User: The target is arginine decarboxylase from Alteromonas: MLVVPYHIEQFKNCILVTLRGDWDMATNIRYLGELSDCLKRRSGKPFHLIVDMRSWQDPKSDSNMRMKSTIRLDRRNQLSELWLEDENSDTGHIVENFFADVSFPLDRTQSLTEFFSLCETKAEPLVVEYIKSWVAQNS
The starting nanobody is: QVQLQESGGGLVQPGGSLRLSCAASGTISINSGMGWYRQAPGKERELVASITSYGHPYYAESVEGRFTISRDNVKNTLYLQMNSLKPEDTAMYYCRDRIFLSWGQGTQVTVSS

Modelled complex:
């Protein structure tokens, strides 16, 4: 069974990202490149980044972290970031290295009901309903 | 590293009230949400309430209407006002930073006649 490692889509002012599987550096490079292109196509329009990273493992190696630090995502118009994690998520290294000093809130949760409650603080009801359908398809 | 210290637990009769506090120190992000969790004997730790850095609260269905979460960003302190306490609220209560995912040591709440 083939596991798709990531998917990026947009709906209104939300960028919706699915991350899955045990990644390597090559997958990270492809993902960050595609995300960077997605952000550029927004042409400065504000956005929320909403990430479903259940069943996802990011490599902790020094070479992977150095690679990620050289890729600069344009977050100047980012309004917030929201992570849906699971009990096996191990993302502290990402927070410490890339999110300690950002100018927007980062919210993290393992609860679907809390996740949708947080989405309501970011998006209109139509968008929240789209996100609920998107999460259901990601399972 | 953020360090968290809970206080305010104790023994209370059904229908009573307690106010829990959680003092945060060390590395603190102004964009960090915080949450209260509880663990009853033999059960998994569960989210009770959370509050975002911008003040949006969330409550588990079992406590909504009875518990109120709040924070004081000047004092870096998180509160949980617990009213109309029930025996099933008996648990060790933990606060947690939602960015670095650090846990406190916990404070015991026991609701018993």
């Amino acid at each position: 069974m083939l596991v798709v490692p990531y998917h990026i889509e947009q709906f209104k002012n939300c960028i919706l990202v699915t991350l899955r599987g045990d990644w390597d550096m090559a997958t990270n490079i492809r993902y960050l490149g595609e995300l960077s292109d997605c952000l550029k196509r927004r042409s400065g329009k504000p956005f929320h980044l909403i990430v479903d990273m259940r069943s996802w493992q990011d490599p902790k190696s020094d070479s992977n972290m150095r690679m990620k630090s050289t890729i600069r995502l344009d977050r100047r118009n980012q309004l917030s970031e929201l992570w849906l994690e699971d009990e096996n998520s191990d993302t502290g290294h990402i927070v410490e290295n890339f999110f300690a000093d950002v100018s927007f809130p980062l919210d993290r949760t393992q609860s679907l009901t809390e996740f949708f409650s947080l989405c309501e603080t970011k998006a209109e009801p139509l968008v929240v309903e789209y996100i609920k359908s998107w999460v259901a398809q990601n399972s | 590293q953020v360090q968290l210290q809970e206080s305010g637990g104790g023994l209370v009769q059904p229908g009573g009230s307690l106010r829990l506090s959680c003092a945060a120190s060390g590395t603190i992000s102004i964009n960090s949400g915080m949450g209260w969790y509880r663990q009853a004997p033999g059960k998994e730790r569960e989210l009770v309430a959370s509050i975002t850095s911008y003040g949006h609260p969330y409550y588990a269905e079992s406590v909504e209407g009875r518990f109120t979460i709040s924070r004081d960003n000047v004092k870096n302190t998180l509160y949980l006002q617990m009213n109309s306490l029930k025996p099933e609220d008996t648990a060790m209560y933990y606060c947690r930073d939602r960015i670095f995912l650090s846990w406190g040591q916990g404070t015991q709440v026991t609701v018993s006649s």
Where do they meet?

Advisor: The site spans the target's strand from Leu106 to Thr109, adjoining loops, and helices carrying Val95, Glu96 and Thr113 to Lys122. The binder's CDR3 lies along the strand, CDR2 faces the later helix, and CDR1 reaches the loop around target Phe104. Numbering is sequential along each chain. All structures and outcomes here are computed, with no experimental measurement behind them.

User: What happens if binder Thr52 goes to Ile and Ser53 to Val?

Advisor: Predicted binding is much weaker. These CDR2 residues originally just graze target Asp107, Leu118 and Pro105, and the variant cannot be placed reliably. Bulkier, nonpolar groups may fit poorly here, though neither replacement is tested alone.

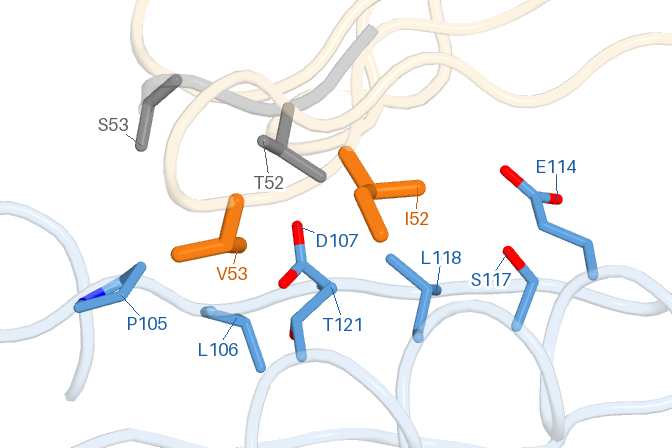
Thr52 to Ile and Ser53 to Val are overlaid on the earlier pose, with old side chains gray, new ones orange, and target residues including Pro105 and Asp107 blue. In every panel, a dashed line is a polar contact in that particular model; only those that persist from model to model count as bonds in the text.

User: What about Leu101 to Trp in CDR3?

Advisor: This is predicted to improve binding, and the design becomes the current lead. Leucine touches only target Arg108, whereas the broad indole ring also reaches Glu85, Thr109 and Gln110. That wider coverage plausibly explains the gain, although contacts elsewhere shift too.

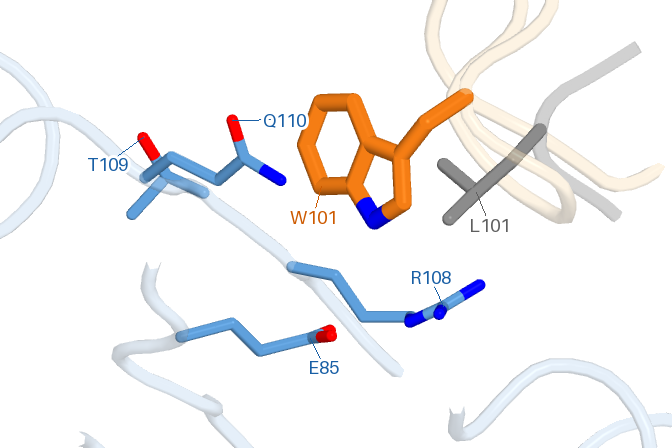
Leu101 to Trp is shown with target Glu85, Arg108, Thr109 and Gln110.

User: With Trp101 kept, how does Tyr54 to Leu fare?

Advisor: It is computed to be unfavorable. The CDR2 tyrosine rests against target Pro105 and Asp107 and hydrogen-bonds to the latter. Leucine keeps only the proline contact, suggesting that the ring's reach and its hydroxyl matter.

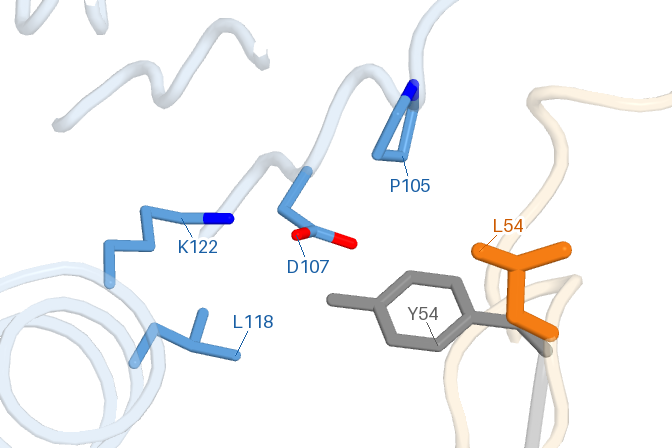
Tyr54 to Leu appears beside target Pro105 and Asp107.

User: And Tyr58 to Ser with Phe100 to His?

Advisor: The pair is predicted to diminish binding sharply. In the current lead, Tyr58 in CDR2 covers target Thr113, Glu114 and Ser117, while Phe100 in CDR3 meets target Gly92 and Glu96. Both replacements reduce nonpolar surface, which may be why no dependable binding arrangement emerges.

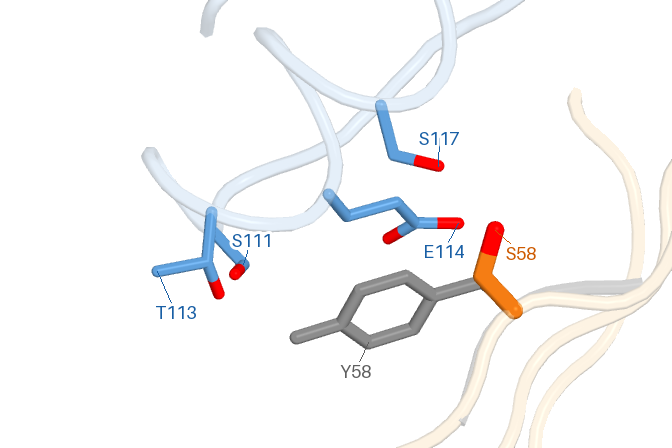
Tyr58 to Ser is superimposed on the earlier pose near target Thr113, Glu114 and Ser117.

User: What do Tyr54 to Asp and Ile99 to Leu do together?

Advisor: They are predicted to impair binding severely. Asp54 loses the tyrosine's hold on target Pro105 and Asp107. Leu99 in CDR3 keeps the backbone hydrogen bond to target Arg108 and adds contact with Val95, so the aspartate is the likelier cause.

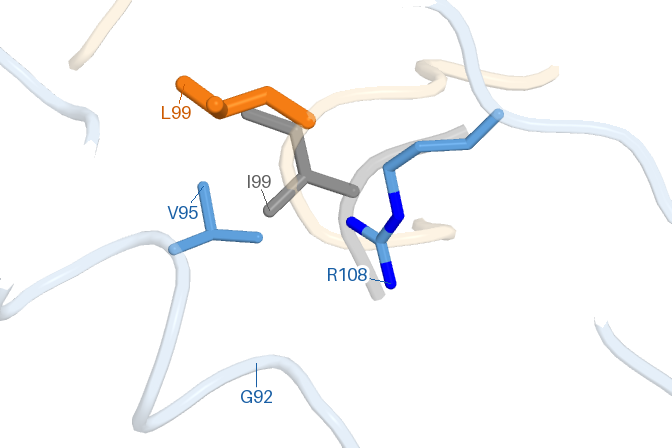
Ile99 to Leu is drawn with target Gly92, Val95 and Arg108.

User: How about Tyr58 to Asn alone?

Advisor: Predicted binding is far weaker. The ring lying across target Thr113, Glu114 and Ser117 is gone, and the binder's placement becomes uncertain. A small polar side chain apparently cannot stand in for that flat surface.

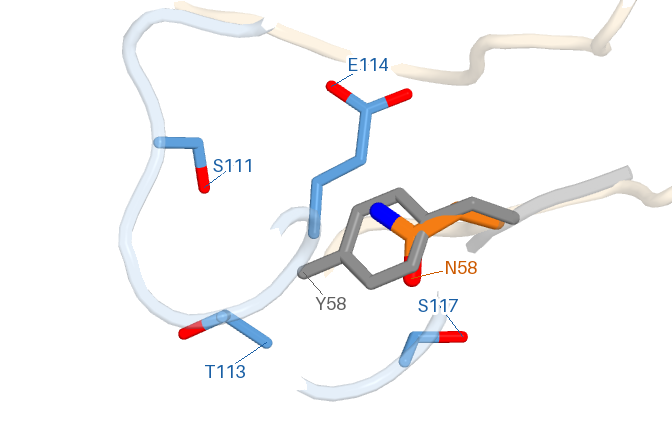
Tyr58 to Asn is shown by target Thr113, Glu114 and Ser117.

User: And Thr52 to Gly?

Advisor: This is computed to be highly unfavorable. Threonine only brushes target Asp107 and Leu118, and glycine still brushes Asp107, so direct contacts explain little. However, binder Ser53 gains hydrogen bonds to the target strand while binder Tyr54 loses its hold on Asp107. Flexible glycine may let CDR2 rearrange.

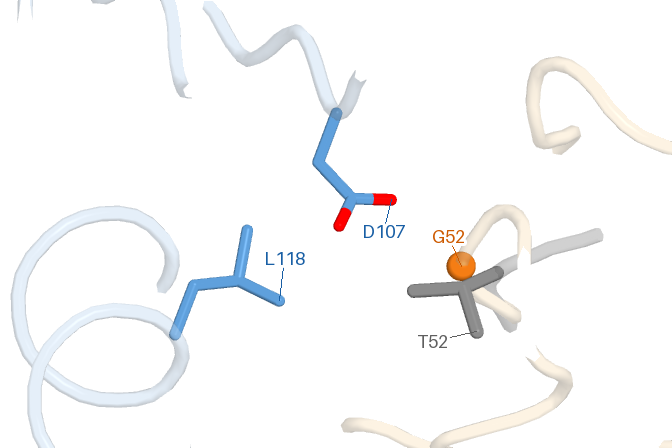
Thr52 to Gly appears with target Asp107 and Leu118.

User: What if Tyr54 to Asp comes with Phe100 to Tyr?

Advisor: The combination is predicted to be harmful. Asp54 puts a negative charge near target Asp107, trading a hydrogen bond for probable repulsion. Tyr100 retains contact with target Gly92 and Glu96 and adds a hydrogen bond to Glu96, but its own effect cannot be separated.

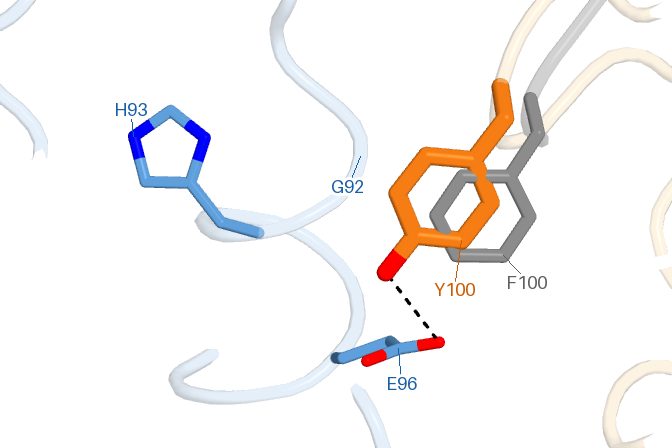
Phe100 to Tyr is drawn beside target Gly92, His93 and Glu96.

User: How do Ser50 to Asp and Tyr58 to Phe fare?

Advisor: They are predicted to diminish binding greatly. In the current lead, Ser50 in CDR2 hydrogen-bonds to target Glu114, and Tyr58 to target Thr113. The variant has no trustworthy pose. Repulsion between Asp50 and that glutamate is a reasonable suspicion, though the tyrosine hydroxyl disappears too.

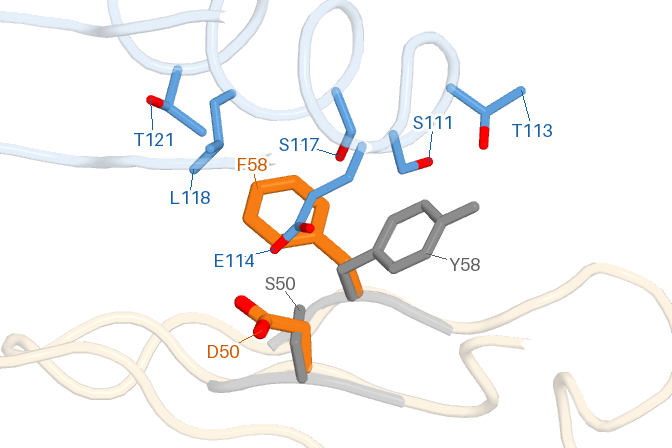
Ser50 to Asp and Tyr58 to Phe are overlaid on the earlier pose near target Thr113 and Glu114.

User: What about Tyr58 to Phe with Ile99 to Leu?

Advisor: This design is predicted to boost binding and becomes the current lead. Phe58 gives up the hydrogen bond to target Thr113 but still covers Thr113, Glu114 and Ser117. Leu99 reaches target Val95 while keeping its backbone bond to Arg108. In CDR1, Asn31 gains contacts with target Val102, Phe104 and Leu106.

Neither replacement earns sole credit, but the result suggests that their earlier partners, Asp50 and Asp54, drove those losses.

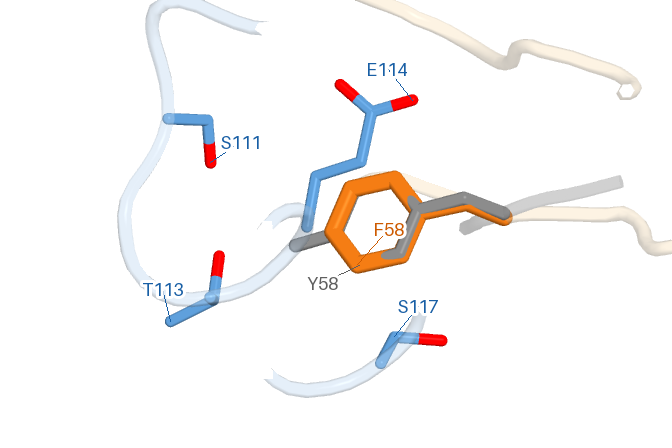
Tyr58 to Phe is shown against target Thr113, Glu114 and Ser117.

User: From there, what do Ser32 to Val and Arg98 to His do?

Advisor: Predicted binding is weaker. Arg98 in CDR3 forms a salt bridge with target Glu114 and a hydrogen bond to the backbone of Arg108. Histidine, shorter and mostly neutral, has a backbone bond to Arg108 but no salt bridge, probably the main cost. In CDR1, Val32 loses serine's faint touch on target Leu106, and Asn31 loses its contacts.

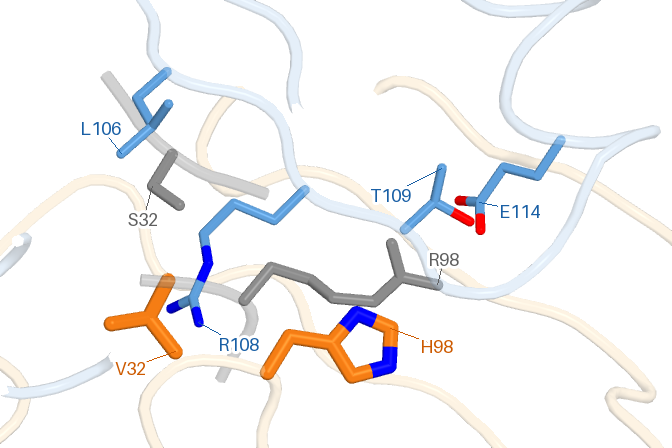
Ser32 to Val and Arg98 to His appear with target Leu106, Arg108 and Glu114.

User: And Ser53 to Gly with Phe58 to Trp?

Advisor: Together they are computed to be unfavorable. Trp58 touches target Glu114 but leaves Thr113 and Ser117, while Gly53 loses a marginal contact with target Pro105. Binder Asn31 also disengages. A poorly seated ring or a looser loop could be responsible.

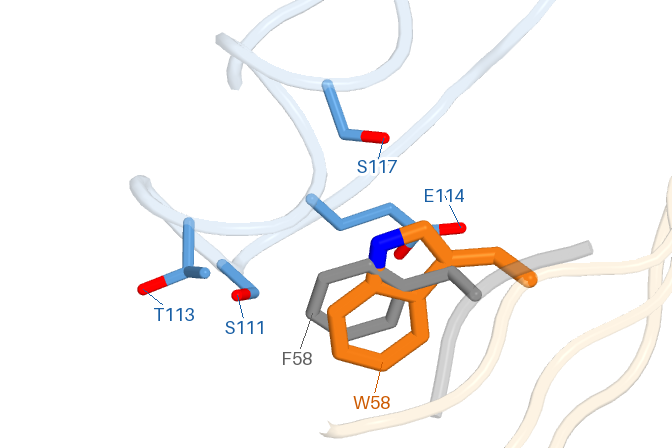
Phe58 to Trp is drawn near target Thr113, Glu114 and Ser117.

User: What follows from His56 to Leu and Phe58 to Asn?

Advisor: The pair is predicted to be very harmful. His56 in CDR2 hydrogen-bonds to target Ser117 and leans on Thr121, along the helix that the binder's Phe58 covers. Leucine cannot make that bond and asparagine lacks the ring, which may explain why no convincing complex forms.

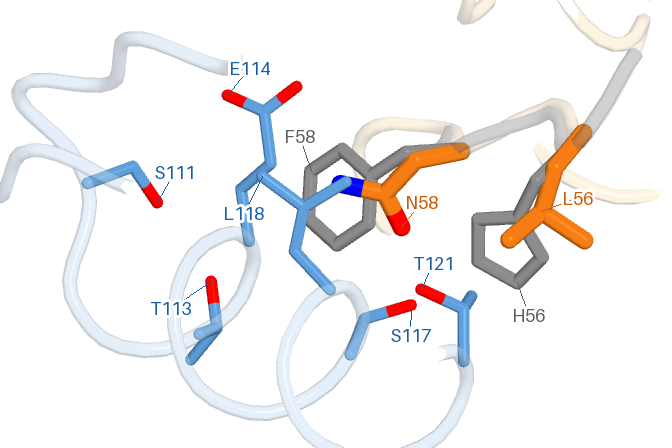
His56 to Leu and Phe58 to Asn are superimposed on the earlier pose beside target Glu114, Ser117 and Thr121.

User: How about Tyr54 to Asp with Trp101 to Gly?

Advisor: These are predicted to impair binding greatly. In the current lead, Tyr54 hydrogen-bonds to target Asp107, Thr121 and Lys122, while Trp101 bonds to target Glu85 and lies against Arg108 and Thr109. Neither new residue keeps a stable contact, so both CDR2 and CDR3 seem to lose an anchor.

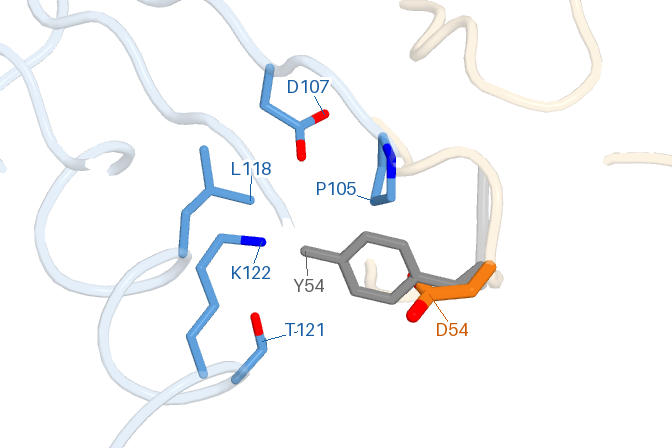
Tyr54 to Asp is shown among target Pro105, Asp107, Thr121 and Lys122.

User: And Phe58 to Trp with Phe100 to Lys?

Advisor: Predicted binding is weaker. Here Trp58 retains the phenylalanine's helix contacts. Lys100 forms a salt bridge with target Glu96 but gives up the ring's packing against Val95 and Glu96. The charge pair may not repay that loss, although binder Asn31 and Tyr54 also lose contacts and tryptophan could contribute.

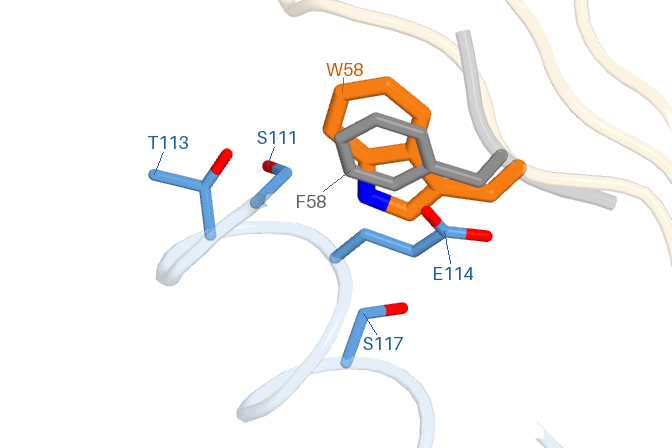
Phe58 to Trp appears alongside target Ser111, Thr113, Glu114 and Ser117.

User: What about Ser50 to Thr with Phe100 to Tyr?

Advisor: This design is computed to be favorable and becomes the current lead. Thr50 preserves the hydrogen bond to target Glu114 and, with an extra methyl group, also packs against it. Tyr100 keeps the ring against target Val95 and Glu96, while binder Trp101 loses its bond to target Glu85. The added packing may help, but neither replacement is isolated.

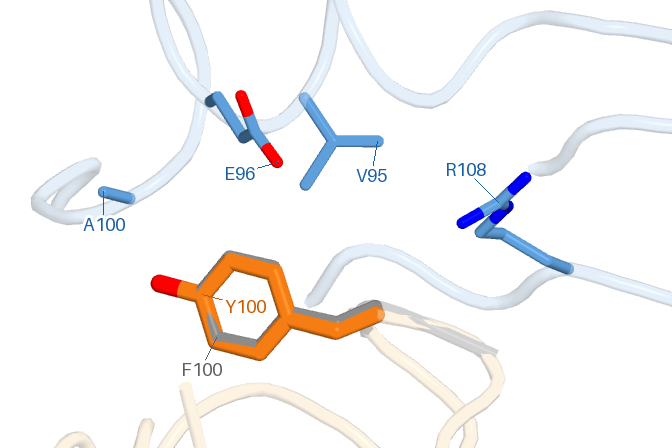
Phe100 to Tyr is drawn with target Val95 and Glu96.

User: How do Leu99 to Met and Trp101 to Phe compare with that?

Advisor: They are predicted to diminish binding. Met99 keeps leucine's contacts and adds target Leu106, and Phe101 meets target Arg108 as tryptophan does. These contacts do not readily explain the decline, though binder Asn31 loses its backbone hydrogen bond with Leu106.

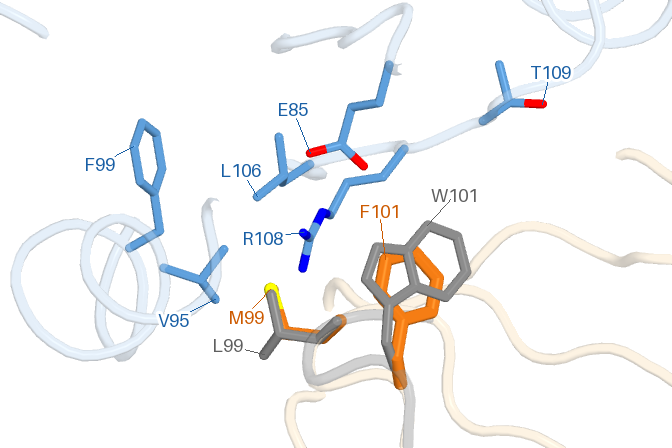
Leu99 to Met and Trp101 to Phe are shown near target Val95, Leu106 and Arg108.

User: Which design is best overall?

Advisor: The one carrying Ser50 to Thr, Tyr58 to Phe, Ile99 to Leu, Phe100 to Tyr and Leu101 to Trp. Its predicted binding is much stronger than the starting nanobody's, and its interface is modelled with confidence.
Its sequence is: QVQLQESGGGLVQPGGSLRLSCAASGTISINSGMGWYRQAPGKERELVATITSYGHPFYAESVEGRFTISRDNVKNTLYLQMNSLKPEDTAMYYCRDRLYWSWGQGTQVTVSS

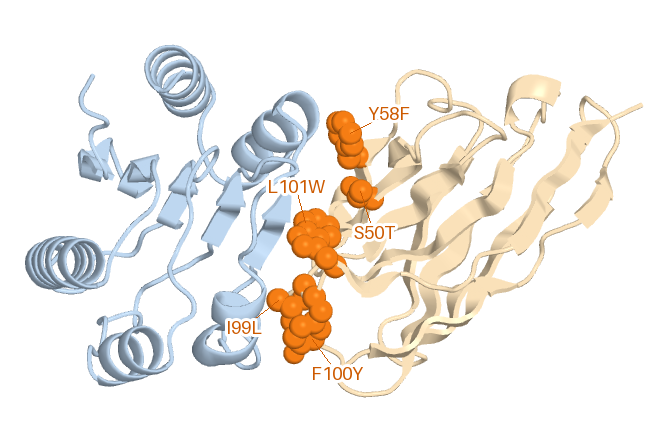
The whole complex shows the target in pale blue and the binder in pale orange, with replaced side chains as orange spheres.

User: So what does this target want from a binder?

Advisor: The predictions favor aromatic packing supported by well-placed polar groups. In CDR2, that means Tyr54 reaching target Asp107, Thr121 and Lys122, His56 bonding to target Ser117, and a phenyl ring at position 58 across the helix, where the hydroxyl seems dispensable. Target Glu114 is best served by a small hydroxyl-bearing residue at binder position 50 and a positive arginine at 98.

In CDR3, they favor Leu99 against target Val95 with its backbone bonded to Arg108, an aromatic ring at 100 over target Val95 and Glu96, and tryptophan at 101 against target Arg108. Asn31 adds support from CDR1.

They disfavor aspartate at binder positions 50 and 54, which face acidic target residues, small polar side chains at 58, and glycine at 52. Designs with tryptophan at 58 or bulkier nonpolar residues at 52 and 53 also fare worse, though that evidence comes only from paired replacements.